The target is a gliding motility-associated C-terminal domain-containing protein from Flavobacteriaceae, or possibly one domain of it: DNDGIPDYLDTDETVTIYNEFTPNGDGDNDTFYIEFIERYPNNNLEIYNRWGNLIYSKKGYDNTFKGVSNGRLNIDENSKLPVGTYFYVLDLGESGKEPLKGWLYINR

The starting binder is a nanobody of 116 residues: QVQLQESGGGLVQPGGSLRLSCAASGDISSIVFIGWYRQSPGKQRELVATIFDLGGAEHVYSVKGRFTISRENAKNAWYLQMNSLKPEDTGVYYCHARLLRRLESWGQGTQVTVSS

Co-folded model of the target and the binder:
Amino acid sequence: DNDGIPDYLDTDETVTIYNEFTPNGDGDNDTFYIEFIERYPNNNLEIYNRWGNLIYSKKGYDNTFKGVSNGRLNIDENSKLPVGTYFYVLDLGESGKEPLKGWLYINR
Amino acid sequence: QVQLQESGGGLVQPGGSLRLSCAASGDISSIVFIGWYRQSPGKQRELVATIFDLGGAEHVYSVKGRFTISRENAKNAWYLQMNSLKPEDTGVYYCHARLLRRLESWGQGTQVTVSS
Repeated sequence: DNDGIPDYLDTDETVTIYNEFTPNGDGDNDTFYIEFIERYPNNNLEIYNRWGNLIYSKKGYDNTFKGVSNGRLNIDENSKLPVGTYFYVLDLGESGKEPLKGWLYINR
Repeated sequence: QVQLQESGGGLVQPGGSLRLSCAASGDISSIVFIGWYRQSPGKQRELVATIFDLGGAEHVYSVKGRFTISRENAKNAWYLQMNSLKPEDTGVYYCHARLLRRLESWGQGTQVTVSS
């Protein structure tokens, strides 16, 4: 049931970000889920590891991140990311709205 | 844009301490993380430590336990506390910011010299 923060508790939130997921292929919580992200087609999502390396980037994020890097230089594009803590930055693409930032926990 | 200004470098004896400061101005909300790098003469610039906008710090193995990156609450300033300094820590230390949209900003650097 609870797989993140309930959306009705966040009165200032434009989306609801579920900041933990388990990309182990069992069909449950296999993606980084952001509820209502489809309302912001010009969004931009970036995810960094704890050293500041960009490990995932997607314009128009659509709930498809399964813990596999698509970063540009130092990571095999098909490599599964290790269990651990990552930092996300989500720009919704709306004038006057600051980016949403937070920790993302990948478990398996 | 974000402008970064380092300070706090100097000459110190081995075993001593220094505290470097990085002051940021401009579009502070665009900062994703701050890092400290250092460059010895003839070598490439190397990462020393990072800290994200919401906290969470990492230090490279060679400085872990001796250096601490931090940020000052309520100000646009970040610090690198350097204890138990060794001659191999000598170099120019740079503050670095990763910004939204894959942009970056660098300070001008501050010299740290560890010598008896």

The site is a strand surface carrying the target's Y48, F87, V89, K101 and W103, bordered by a loop bearing R50, W51 and G52. Numbering runs sequentially along each chain and follows no antibody scheme. All structures and outcomes here come from computed predictions, so real binding may differ.

The first design is D53→I in CDR2, where the aspartate lies against target K101 and forms a salt bridge with it. Predicted affinity rises, and this design becomes the parent sequence. The isoleucine only grazes K101, but its neighbours rearrange: binder F33, T50 and F52 gain target F87, W51 and G102 respectively, while binder V32 leaves F87, and F52 leaves target Y48 and R50. The salt bridge may be worth little, given the cost of partly burying a charge beside a hydrophobic patch.

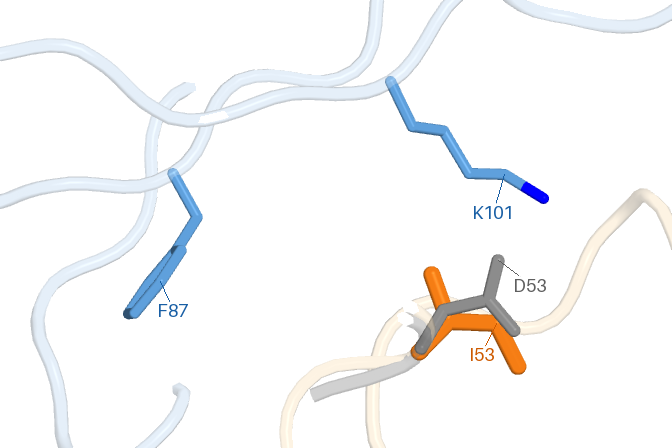
D53→I near target F87 and K101, with the old side chain gray, the new one orange and target residues blue. Dashes in these pictures mark polar contacts in a single prediction; the text goes by what most predictions agree on, which may be fewer bonds.

T50→L replaces a CDR2 threonine that rests on target W51. The result is a rise in predicted affinity, and the edit joins D53→I in the parent sequence. Leucine keeps the W51 contact, while binder V32, F33 and F52 return to their starting partners. A branched hydrocarbon probably covers the indole better than a small, polar threonine does.

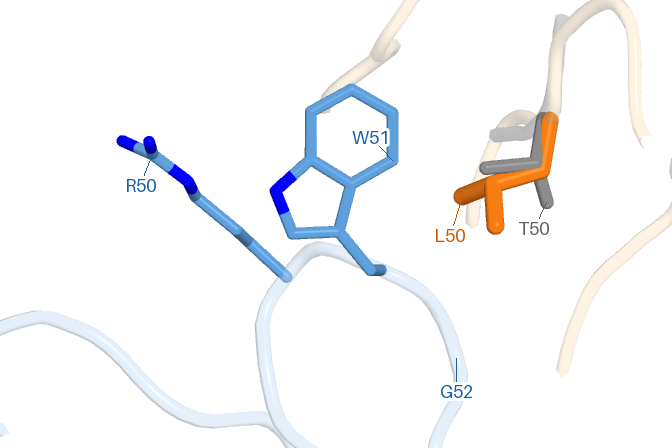
T50→L beside target R50, W51 and G52.

Binder L54, in CDR2, sits against target F87 and K101. With L54→P, predicted affinity falls sharply, so the leucine stays. Proline hardly reaches either partner, and binder E58 loses target R50 and W51, salt bridge included. New contacts from binder H59 to target W103 and binder Y61 to target W51 do not compensate. Proline likely offers too little reach and may also distort the loop.

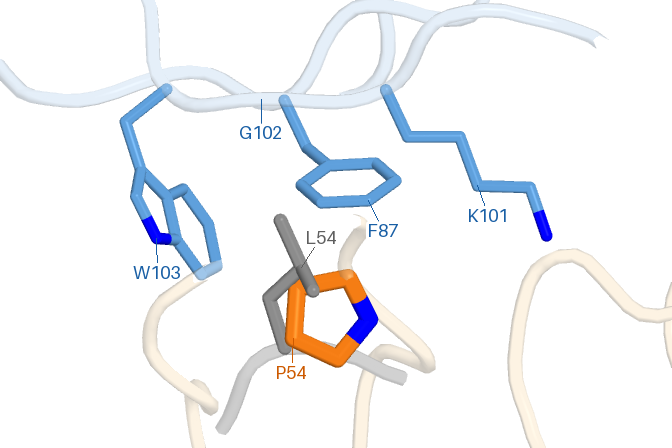
L54→P with target F87, K101, G102 and W103.

E58→K reverses the charge of a CDR2 residue that touches target R50 and W51 and forms a salt bridge with the arginine. Predicted affinity falls a long way, and the parent sequence is unchanged. The model cannot place this variant reliably, so its contacts are unknown. Repulsion between the lysine and R50 is a plausible cause.

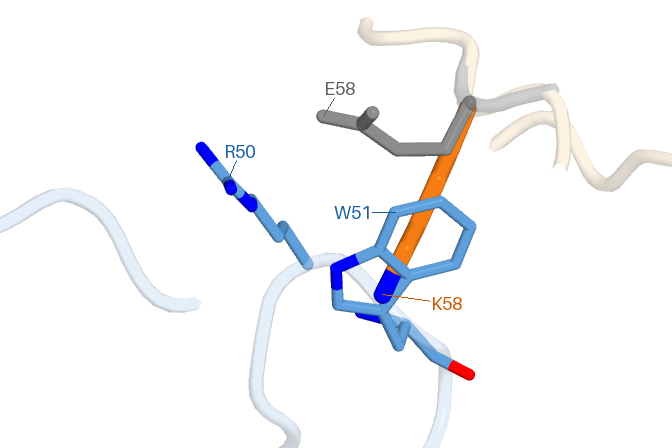
E58→K laid onto the parent's pose, near target R50 and W51.

In CDR3, R98→I changes an arginine that lies against target Y48 and hydrogen-bonds to it. Predicted affinity holds about level, and the edit is not carried forward. Isoleucine touches target Y48 and G52, and binder V32, F33 and F52 exchange partners as they do in the first design. Added nonpolar contact may roughly offset the lost hydrogen bond.

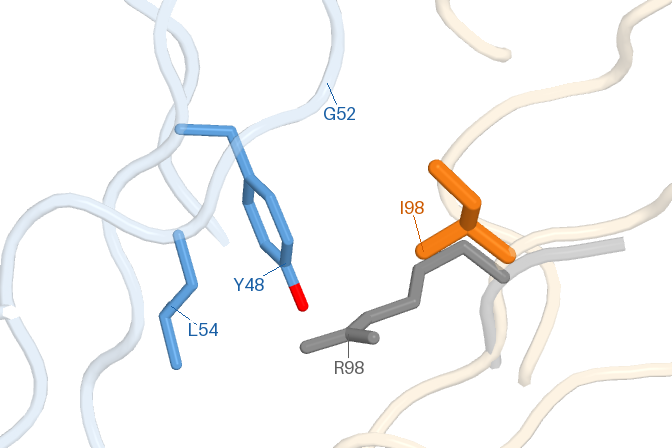
R98→I with target Y48, G52 and L54.

F52→Y adds a hydroxyl to the CDR2 ring that sits among target Y48, R50, F87 and W103. A large fall in predicted affinity follows, and phenylalanine is retained. No dependable bound structure emerges. The pocket may lack either room or a hydrogen-bond partner for the hydroxyl.

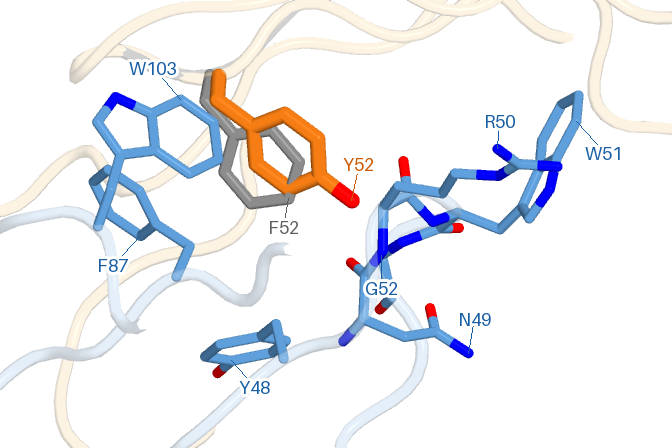
F52→Y overlaid on the parent's pose, among target Y48, R50, F87 and W103.

The next design, L54→F, puts a ring in place of the binder leucine that contacts target F87 and K101. Predicted affinity falls steeply, and the edit is dropped. Phenylalanine keeps K101 but loses F87. Since proline also gives up close contact with F87, leucine's shape seems suited to meeting both partners at once.

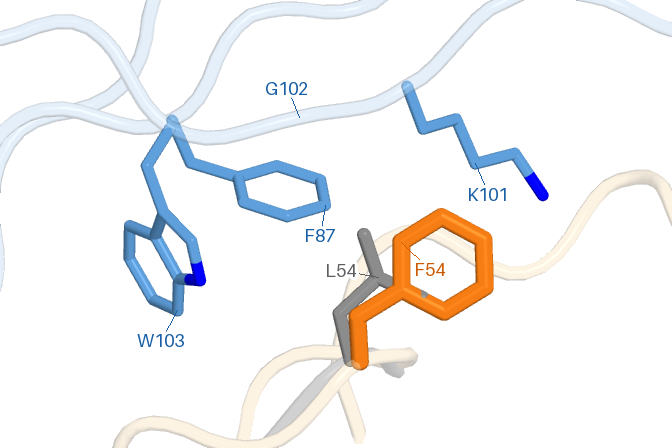
L54→F beside target F87, K101, G102 and W103.

CDR1's F33 lies against target Y48 and G52. Under F33→Y, predicted affinity falls far below that of the parent sequence, which stands. The variant's placement is uncertain. One possibility is that a ring so close to the target backbone cannot accommodate an extra polar group.

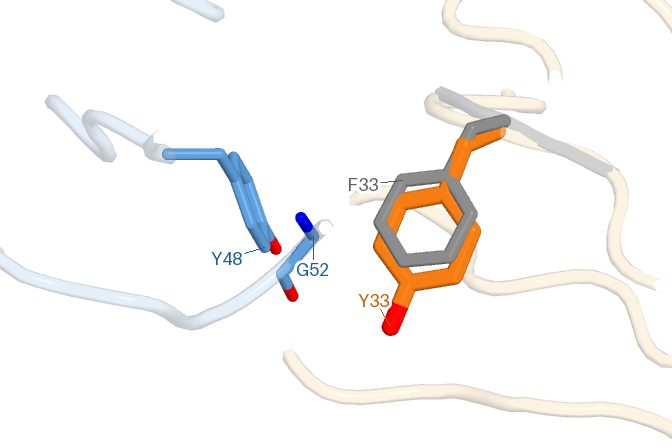
F33→Y laid onto the parent's pose, with target Y48 and G52.

V32→F enlarges the CDR1 valine nestled among target Y48, F87 and V89. This brings a steep fall in predicted affinity, and valine stays. The model settles on no trustworthy complex. The space probably fits a small branched side chain, and a phenyl ring would push the surfaces apart.

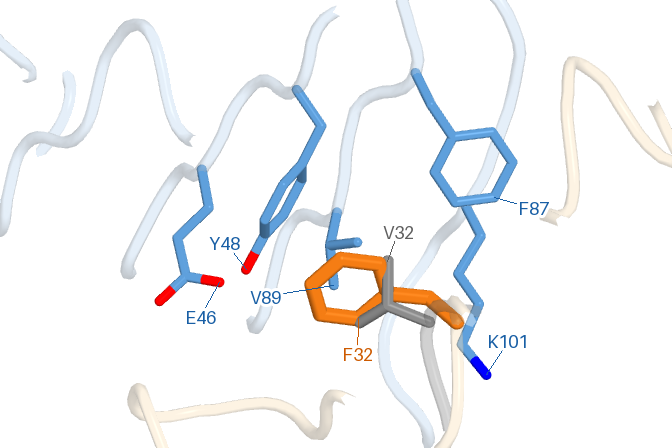
V32→F overlaid on the parent's pose, near target Y48, F87 and V89.

L50→M exchanges the binder leucine on target W51 for a longer, unbranched side chain. Predicted affinity falls heavily, so the parent sequence keeps leucine. Without a reliable pose, contacts cannot explain so large an effect from so mild an edit. Hydrophobicity alone appears insufficient here, and leucine's branched shape may matter.

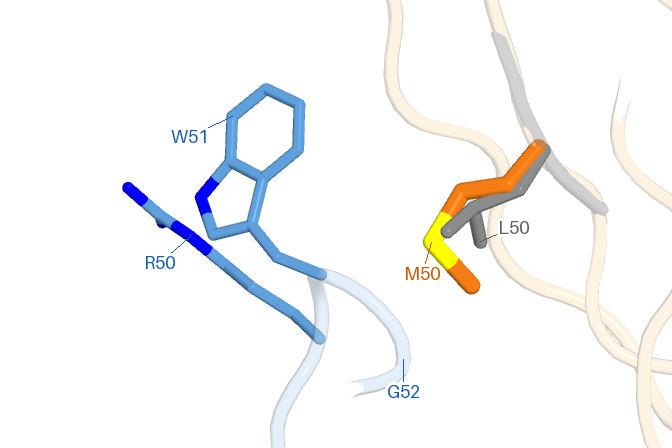
L50→M laid onto the parent's pose, beside target R50, W51 and G52.

Binder R101, in CDR3, touches target N44, makes a backbone hydrogen bond with target E46 and forms a salt bridge with target D91. With R101→V, predicted affinity falls sharply, and the arginine is kept. Valine merely brushes E46, the binder shifts, and its framework residue L47 loses target W51. The long, charged side chain likely anchors CDR3 and helps orient the whole nanobody.

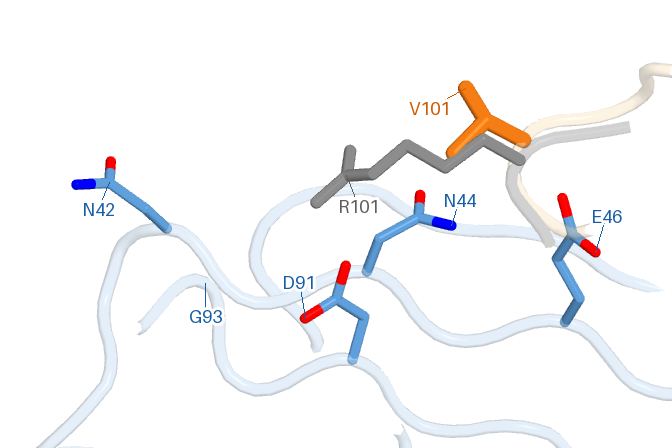
R101→V with target N44, E46 and D91.

F33→H places an imidazole where the binder's phenyl ring meets target Y48 and G52. The fall in predicted affinity is large, and the edit is set aside. Histidine touches G52 and hydrogen-bonds to its backbone, but it loses Y48, and binder R98 loses its hydrogen bond to that tyrosine. Together with F33→Y, this suggests that the position needs a nonpolar ring.

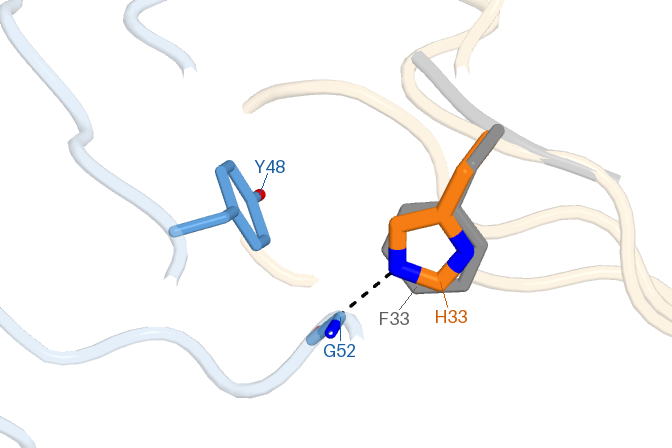
F33→H next to target Y48 and G52.

F52→M substitutes a flexible chain for the binder ring that contacts target Y48, R50, F87 and W103. Predicted affinity falls greatly, leaving the parent sequence as it is. The bound arrangement is too uncertain to read. Methionine is hydrophobic, but it presumably cannot supply the broad, flat face that these aromatic neighbours favor.

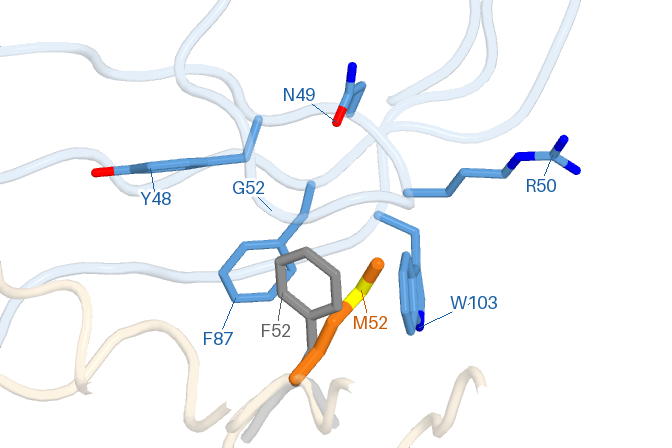
F52→M among target Y48, R50, F87 and W103.

F52→L puts a branched side chain in the same pocket, between target Y48, R50, F87 and W103. Here too predicted affinity falls a long way, and F52 remains. The model again finds no convincing placement. The tyrosine, methionine and leucine results together point to a need for an aromatic ring without a polar tip.

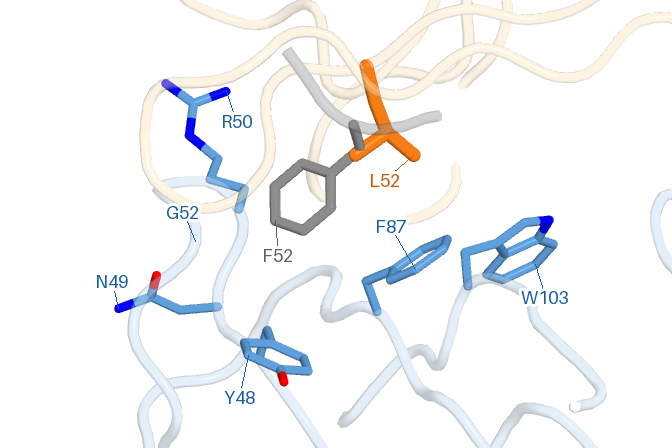
L52 of the edit F52→L, with target Y48, R50, F87 and W103.

L50→R brings a positive charge to the binder position resting on target W51. Predicted affinity falls steeply, and leucine is retained. No firm pose is available, though arginine could be repelled by nearby target R50. Like methionine, it is also longer and more flexible than leucine, which fits a preference for a compact hydrophobe.

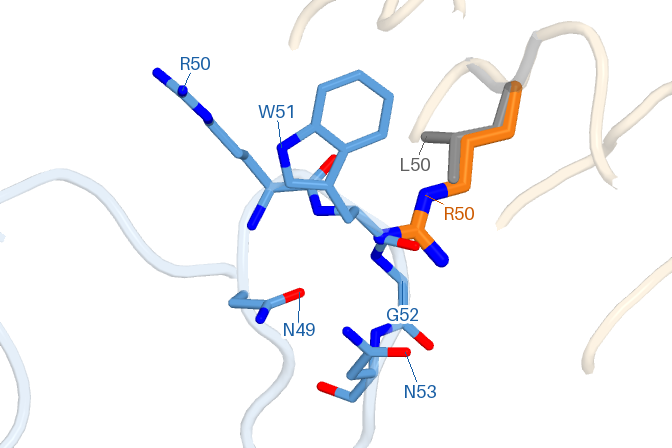
L50→R overlaid on the parent's pose, near target R50, W51 and G52.

L100→F enlarges a CDR3 leucine that touches target V89 and P99. Predicted affinity rises, and the edit enters the parent sequence. The ring keeps V89, gives up P99 and extends over target N44, E46 and D91. Its flat face probably covers more of the strand surface, including the carbon portions of those polar side chains.

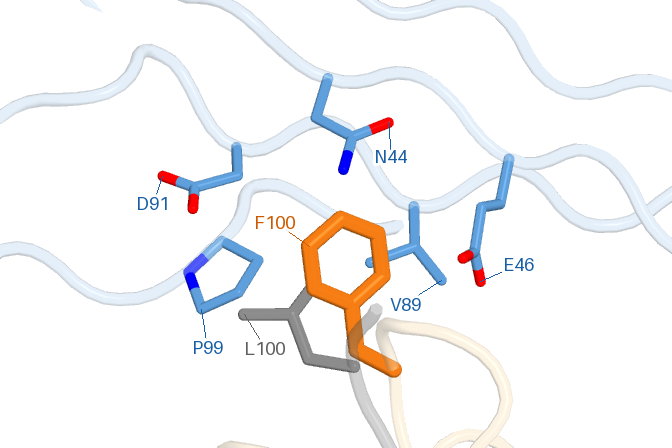
L100→F with target N44, E46, V89, D91 and P99.

The best design overall is D53→I + T50→L + L100→F. Its predicted affinity is far above that of the starting binder, and its interface is modelled with confidence.

Its sequence is: QVQLQESGGGLVQPGGSLRLSCAASGDISSIVFIGWYRQSPGKQRELVALIFILGGAEHVYSVKGRFTISRENAKNAWYLQMNSLKPEDTGVYYCHARLFRRLESWGQGTQVTVSS

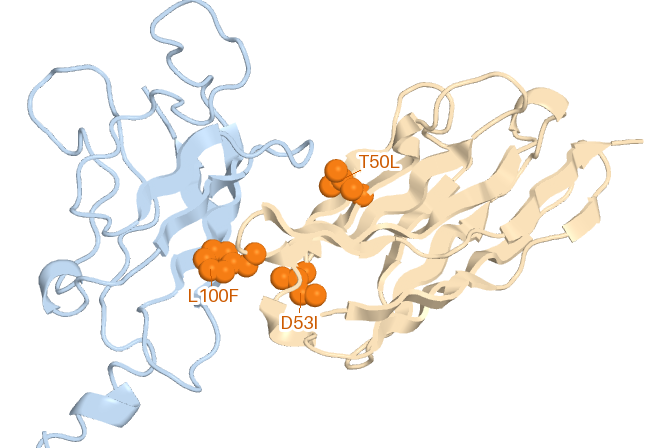
The whole final complex, with the target pale blue, the binder pale orange and the side chains that differ from the start as orange spheres.

The predictions favor a closely fitted hydrophobic core over target Y48, F87, V89 and W103. On the binder, that means a small valine at 32, phenylalanine at both 33 and 52, and leucine at 54. Leucine at binder position 50 suits target W51. Isoleucine at binder position 53, which touches target F87 in the final complex, is preferred to aspartate despite the lost salt bridge.

Around the core, the predictions favor keeping binder E58 paired with target R50 and binder R101 with target D91. Binder position 100 has room for an aromatic ring, and position 98 accepts arginine or isoleucine about equally. The binder edits to avoid, on these predictions, are extra bulk at 32, polar rings at 33 or 52, aliphatic replacements at 52, proline or phenylalanine at 54, long flexible chains at 50, a reversed charge at 58 and a short neutral side chain at 101.